The target is the phosphohistidine phosphatase SixA from an Elusimicrobiota bacterium, or possibly one domain of it: MKGYMEIVFMRHANALSAREAGVHSDGERPLSENGVREAREAAEELAGRGFRPSAIVTSPLRRAMQTAQQAAAVFPGTDIHPEPGLASASDPAELAKSLIRDAAGPILVVGHHPAIGLMAAPFLGKAFSFSTAGFLRLAIAADGEVSVLDSRGCEEL

The starting design is an 85-residue minibinder: MAKKSRKFSKEELLEVKKAERKAKAGKMTDQDRDDVLEFLFSVLGPVSAEDLEEFYKRMKELGAFNENEQDQYQEFLDRLNELRR

In silico complex, binder last:
Amino acid sequence: MKGYMEIVFMRHANALSAREAGVHSDGERPLSENGVREAREAAEELAGRGFRPSAIVTSPLRRAMQTAQQAAAVFPGTDIHPEPGLASASDPAELAKSLIRDAAGPILVVGHHPAIGLMAAPFLGKAFSFSTAGFLRLAIAADGEVSVLDSRGCEEL
Amino acid sequence: MAKKSRKFSKEELLEVKKAERKAKAGKMTDQDRDDVLEFLFSVLGPVSAEDLEEFYKRMKELGAFNENEQDQYQEFLDRLNELRR
Repeated sequence: MKGYMEIVFMRHANALSAREAGVHSDGERPLSENGVREAREAAEELAGRGFRPSAIVTSPLRRAMQTAQQAAAVFPGTDIHPEPGLASASDPAELAKSLIRDAAGPILVVGHHPAIGLMAAPFLGKAFSFSTAGFLRLAIAADGEVSVLDSRGCEEL
Repeated sequence: MAKKSRKFSKEELLEVKKAERKAKAGKMTDQDRDDVLEFLFSVLGPVSAEDLEEFYKRMKELGAFNENEQDQYQEFLDRLNELRR
């Protein structure tokens, strides 16, 4: 790699409603069966395209954690790091910058609509809307040049 | 407890306007309702309770919500009211 950093922004996969899951809070909502499948498939697409994260940073909410766990199964040996700011960020763009600044290598970031798409904004000058398990993969050079390497299920706002 | 809050960002307002347009047109899908709910929880705390409540009330007036998510909307309202204390 020519002195650049890779980051993938991913929205958690499809989740059951609180009522469907028999839970009483939004944070306890688990992935649906379909969501488990699509989380695994999204990570497999990334792996097939050559993405190799050194870490997975995720919202601590159950559906995001479960998405990260499916991804970790595709990337053996990659640790999952909960990041509370991904569940309720006061400034998504600044959170994205701090995650990149602190990263030791490529990272996968699992978060929520719409903040996960707003995290891309400082790098591309525009924000994105994500479907569940959608992702945007960026390469950010040391000089600040940004390239979009891959995407799934996202569109410009 | 954080004392400072902010208005919706320009980008967040785009999400607000998108949701309102779909609700006005009667074109809210189950995915769209889930997106609105995620939005509400994601900006709960950072964004001023007044702006957030205004958006919630407008979406409710437009008929955007259904019974399947009632527990989640009630949780949102409870937490919103706590922020005002």

The site centres on the target's Arg11, His12, Arg29, Arg63 and His113, which face the binder's second helix. The binder's first helix lies near target Pro114 and Leu118, and its fourth runs past target Ala18, Ser25 and Asp26. All structures and binding outcomes here are computed estimates, and none has been measured. Each round tests one mutation against the parent sequence, the best design up to that point.

Should we worry that alanine in place of the binder's Glu11 will spoil binding? No, predicted binding stays about the same, and the parent is kept. Glu11, in the first helix, rests against target Leu118, while the small alanine only grazes Leu118 and Ala127. Elsewhere, binder Asp71 gains a salt bridge to target Arg19. The glutamate's contact appears to contribute little.

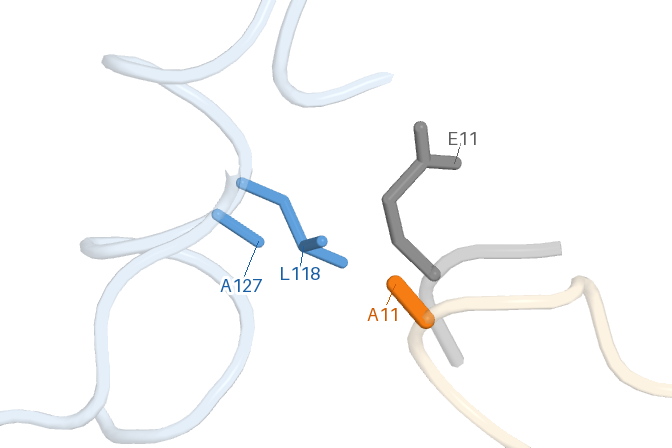
Alanine in place of binder Glu11 near target Leu118 and Ala127, with the old side chain gray, the new one orange and the target's residues blue. These views use one predicted model apiece and draw its polar contacts as dashes; only those that persist from model to model count as bonds in the text.

How does proline in place of the binder's Glu38 compare with the parent? It falls far behind in predicted binding and is discarded. From the second helix, Glu38 forms salt bridges with target Arg11 and Arg63 and hydrogen bonds to His12 and the His113 backbone. The variant cannot be placed reliably on the target. Proline both removes the charge and strains a helix, so either could be responsible.

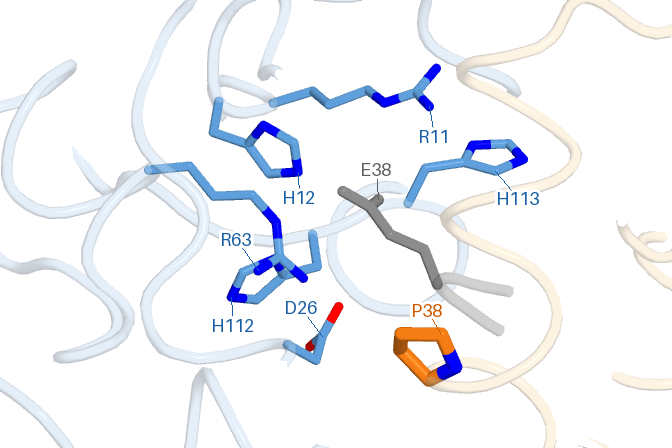
Proline in place of binder Glu38, with target Arg11, His12, Arg63 and His113.

Would you expect leucine in place of the binder's Asp35 to help it engage the target? No, it is predicted to hinder engagement severely, so the parent stays. Asp35, a helical turn from Glu38, pairs with target Arg11 and leans on His113. With leucine, no convincing bound arrangement emerges. Leucine suits helices well, which points to the lost charge or added bulk beside the arginine as the problem.

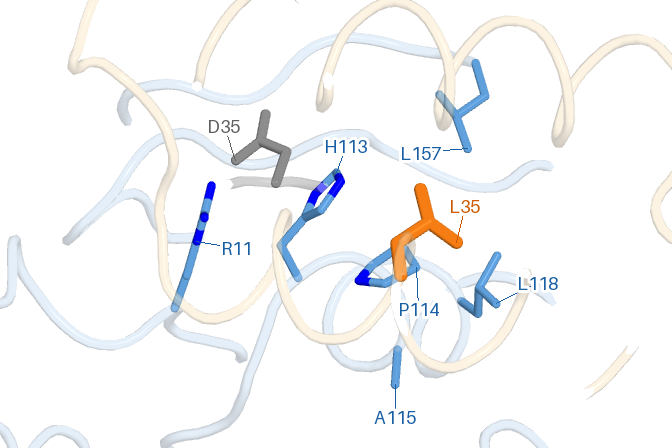
Leucine in place of binder Asp35, laid onto the earlier design's pose, near target Arg11, His113 and Pro114.

Is glutamine in place of the binder's Glu75 a threat to binding? Yes, binding is predicted to worsen, and the mutation is dropped. Glu75, in the fourth helix, touches target Ser25 and hydrogen bonds to the Asp26 backbone. The glutamine variant's position on the target is uncertain. Since the shapes are so similar, charge probably matters: a carboxylate accepts hydrogen bonds from backbone more strongly than a neutral amide does.

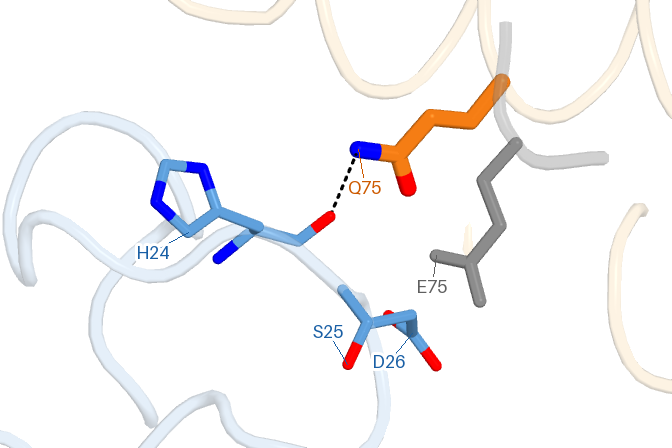
Glutamine in place of binder Glu75, beside target His24, Ser25 and Asp26.

Where does glutamate in place of the binder's Asp34 stand against the parent? It comes out ahead in predicted binding and becomes the new parent. Either acid forms a salt bridge from the second helix to target Arg29, and elsewhere binder Gln72 loses its hydrogen bond to target Asp26. The contacts show no obvious gain, though glutamate may reach the arginine more comfortably and generally favors helices more than aspartate.

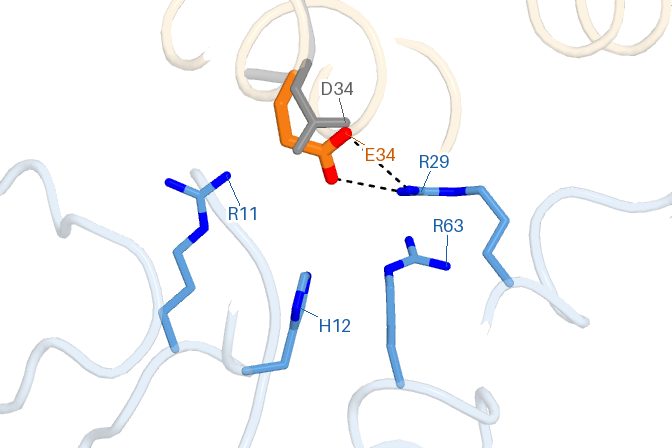
Glutamate in place of binder Asp34, with target Arg29, Arg11, His12 and Arg63.

Is proline in place of the binder's Gln72 likely to aid engagement? No, predicted binding weakens, and the parent is retained. Gln72, in the fourth helix, fits against target Ser17, Ala18 and Arg29 and hydrogen bonds to the Ala18 backbone. Proline keeps no lasting contact. It is probably too short to fill this space, and it has no amide side chain to offer.

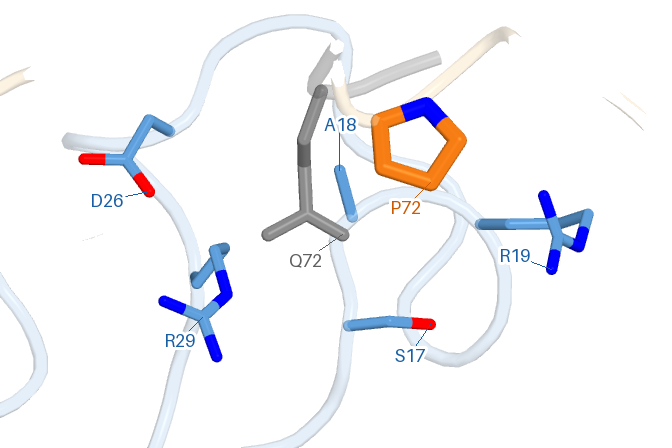
Proline in place of binder Gln72, near target Ser17, Ala18 and Arg29.

Might aspartate in place of the binder's Ser42 damage binding? No, it is predicted to enhance it, and the mutation is carried forward. Ser42, in the second helix, holds the target through a backbone-to-backbone hydrogen bond with Ala89. Aspartate settles against target His113 and Pro114 and hydrogen bonds to the Ala115 backbone. These last two residues begin a helix, where exposed backbone NH groups welcome a negative charge, which may explain the gain. Binder Glu15 also trades its hydrogen bond to target His113 for one to Ser129 while resting on His113, and binder Glu38 comes up against target His112.

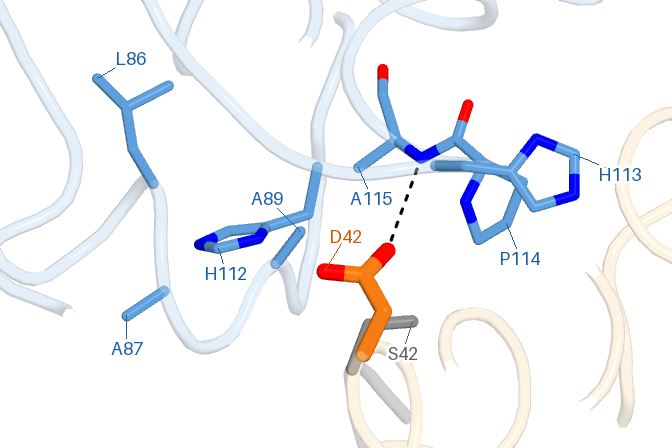
Aspartate in place of binder Ser42, with target Ala89, His113, Pro114 and Ala115.

How does glutamate in place of the binder's Tyr73 measure up? It is modelled as binding better and takes over as the parent. Neither residue makes sustained contact with the target from this spot in the fourth helix, and binder Glu38 even loses a hydrogen bond to target His112. The contacts do not explain the improvement.

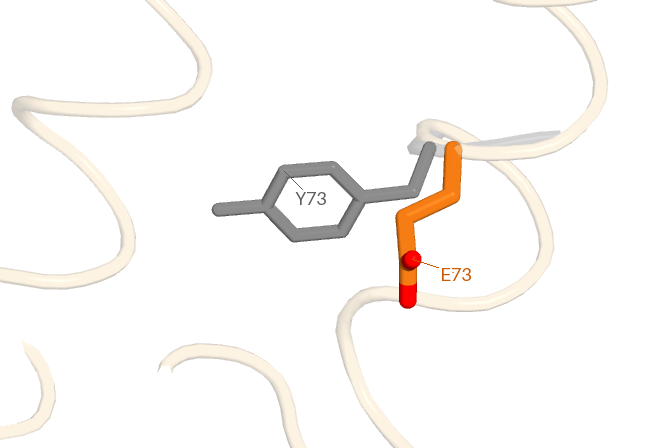
Glutamate in place of binder Tyr73, with no target residue close enough to be drawn.

Should isoleucine in place of the binder's Glu69 help engagement? Yes, the prediction improves, and this mutation is kept too. Glu69, in the loop before the fourth helix, has no regular partner on the target, and isoleucine only brushes Ser17. Its binder neighbor Asn68, however, gains hydrogen bonds to target Ser17 and Glu20, and binder Glu38 recovers its bond to target His112. The branched side chain may act indirectly, by settling the loop into a useful shape.

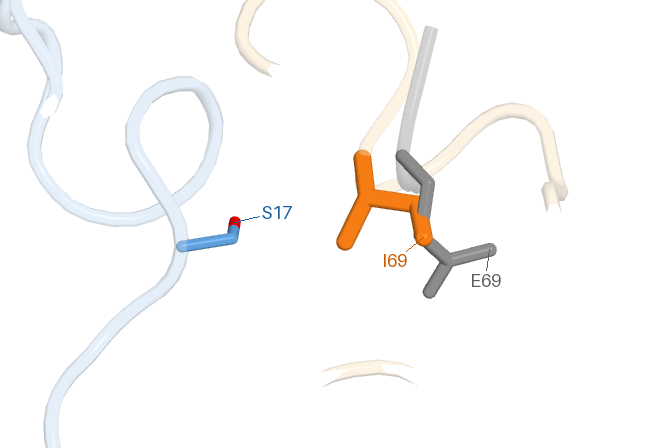
Isoleucine in place of binder Glu69, next to target Ser17.

Is there reason to fear arginine in place of the binder's Glu38? Yes, predicted binding drops sharply, and the parent stands. Glu38 is by now held among target Arg11, Arg63, His12, His112 and His113, whereas the arginine variant finds no credible placement. A large positive side chain would be expected to crowd this pocket and repel its arginines. Arginine is comfortable in a helix, so together with the proline result this suggests that the acid itself is needed.

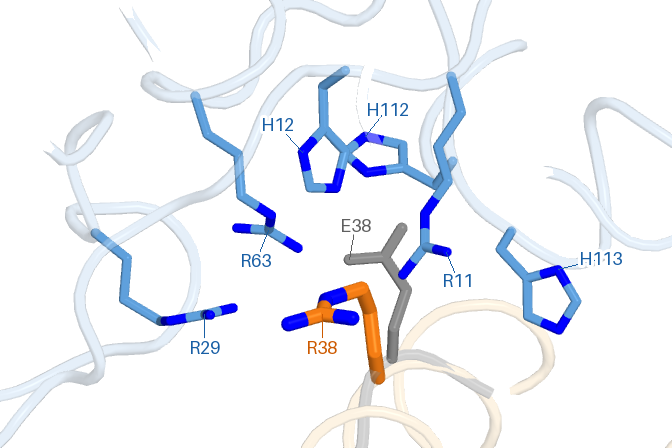
Arginine in place of binder Glu38, among target Arg11, His12, Arg63, His112 and His113.

How does leucine in place of the binder's Pro46 fare against the parent? The two are roughly level in predicted binding, so nothing changes. Pro46, in the loop after the second helix, lies against target Ala89 and Ser90, while leucine touches only Ser90. Binder Arg6 loses its hydrogen bonds to the backbone of both, and binder Asp42 loses the backbone bond to Ala89 that it makes in the parent. This edge of the interface seems to tolerate some rearrangement.

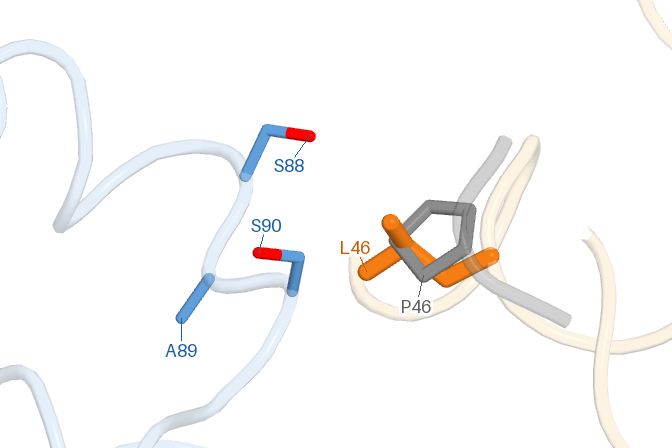
Leucine in place of binder Pro46, beside target Ser88, Ala89 and Ser90.

Would glutamine in place of the binder's Arg6 improve engagement? No, it is predicted to hinder it and is set aside. From the opening loop, Arg6 hydrogen bonds to the backbone of target Ala89 and Ser90, but glutamine reaches only Ser90. Binder Pro46 also slips off target Ala89, and binder Glu38 loses its salt bridge to target Arg63. Because the previous round lost Arg6's bonds at no clear cost, the disturbance at Glu38 may matter more.

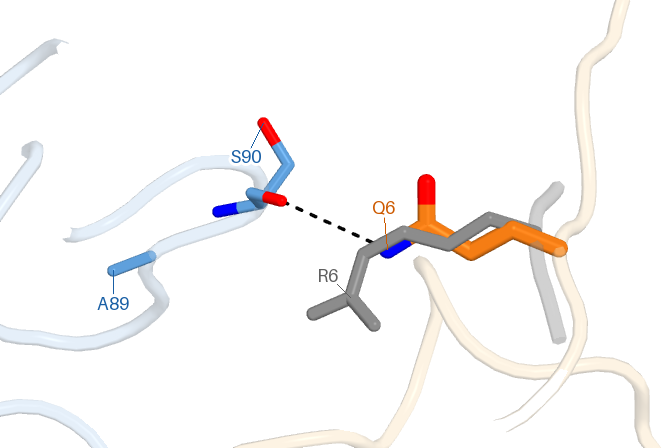
Glutamine in place of binder Arg6, with target Ala89 and Ser90.

Could arginine in place of the binder's Lys18 undermine binding? No, it seems to leave predicted binding alone, and the parent continues. Lys18, in the first helix, forms a salt bridge with target Glu155 and a hydrogen bond with Ser129. Arginine keeps only the salt bridge, which suggests that either positive residue can serve here.

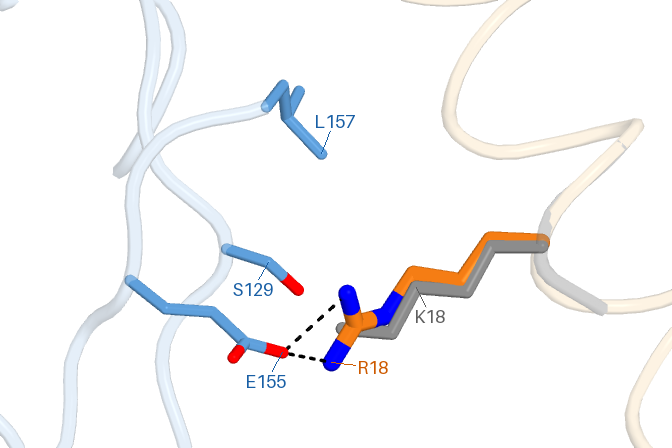
Arginine in place of binder Lys18, near target Ser129, Glu155 and Leu157.

Where does aspartate in place of the binder's Glu11 land relative to the parent? It is about even in predicted binding and is not adopted. Both acids sit against target Leu118 and Ala127, although binder Glu38 loses its hydrogen bond to target His112 in the variant. As with alanine earlier, this position appears indifferent to a shorter side chain.

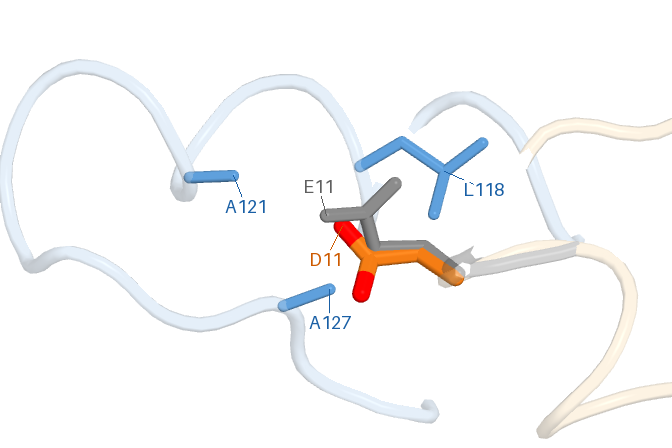
Aspartate in place of binder Glu11, with target Leu118, Ala121 and Ala127.

Would you expect histidine in place of the binder's Gln72 to help? No, engagement is predicted to suffer greatly, and the mutation is rejected. Histidine still touches target Ala18 and Arg29 and adds a hydrogen bond to Asp26, but it gives up glutamine's contact with Ser17 and its bond to the Ala18 backbone. Binder Asn68 also loses its hydrogen bonds to target Ser17 and Glu20. Both replacements tried here lose the Ala18 bond, and the rigid ring may additionally displace the neighboring loop, which could account for its heavier penalty than proline's.

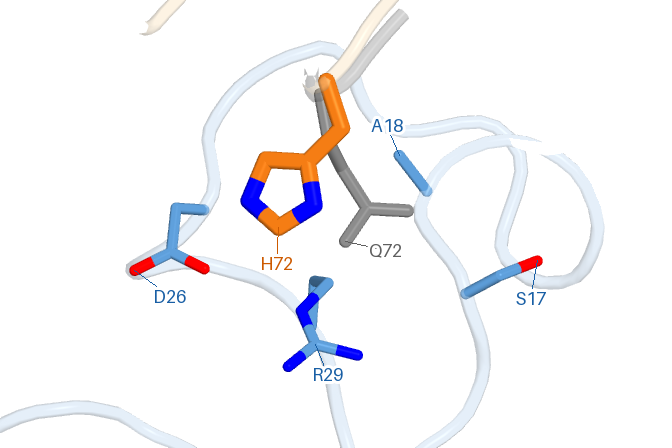
Histidine in place of binder Gln72, among target Ser17, Ala18, Asp26 and Arg29.

The best design overall carries glutamate in place of Asp34, aspartate in place of Ser42, isoleucine in place of Glu69 and glutamate in place of Tyr73. It is predicted to bind far better than the starting design, with a confidently modelled interface: MAKKSRKFSKEELLEVKKAERKAKAGKMTDQDREDVLEFLFDVLGPVSAEDLEEFYKRMKELGAFNENIQDQEQEFLDRLNELRR

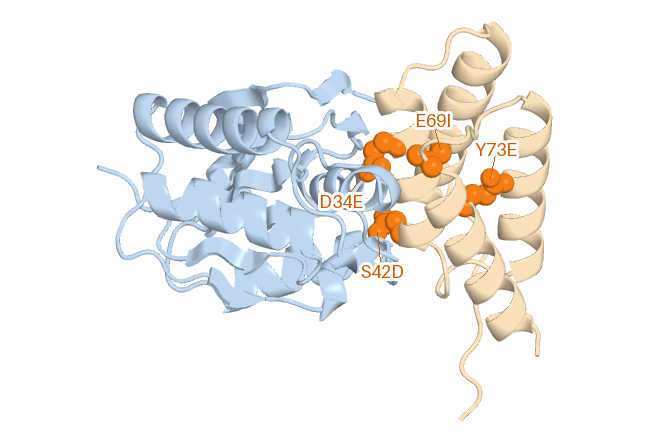
The whole final complex, with the target pale blue, the binder pale orange and the side chains that differ from the start as orange spheres.

Above all, the predictions favor an acidic face on the binder's second helix. Glu38 fills the pocket formed by target Arg11, Arg63 and the nearby histidines, Asp35 pairs with Arg11, Glu34 reaches Arg29, and Asp42 meets the backbone at Ala115. On the binder's fourth helix, they favor a flexible amide, Gln72, against target Ala18 and an acid, Glu75, at the target's Asp26 backbone. Binder Arg6 is preferred to glutamine beside target Ala89 and Ser90, while Ile69 and Glu73 seem to help with little or no direct contact.

There is more freedom at binder positions 11 and 46, and either lysine or arginine suits position 18 opposite target Glu155. The predictions argue against neutralizing the acids at binder positions 35 and 75, putting proline or a positive charge at 38, and replacing the glutamine at 72 with proline or histidine.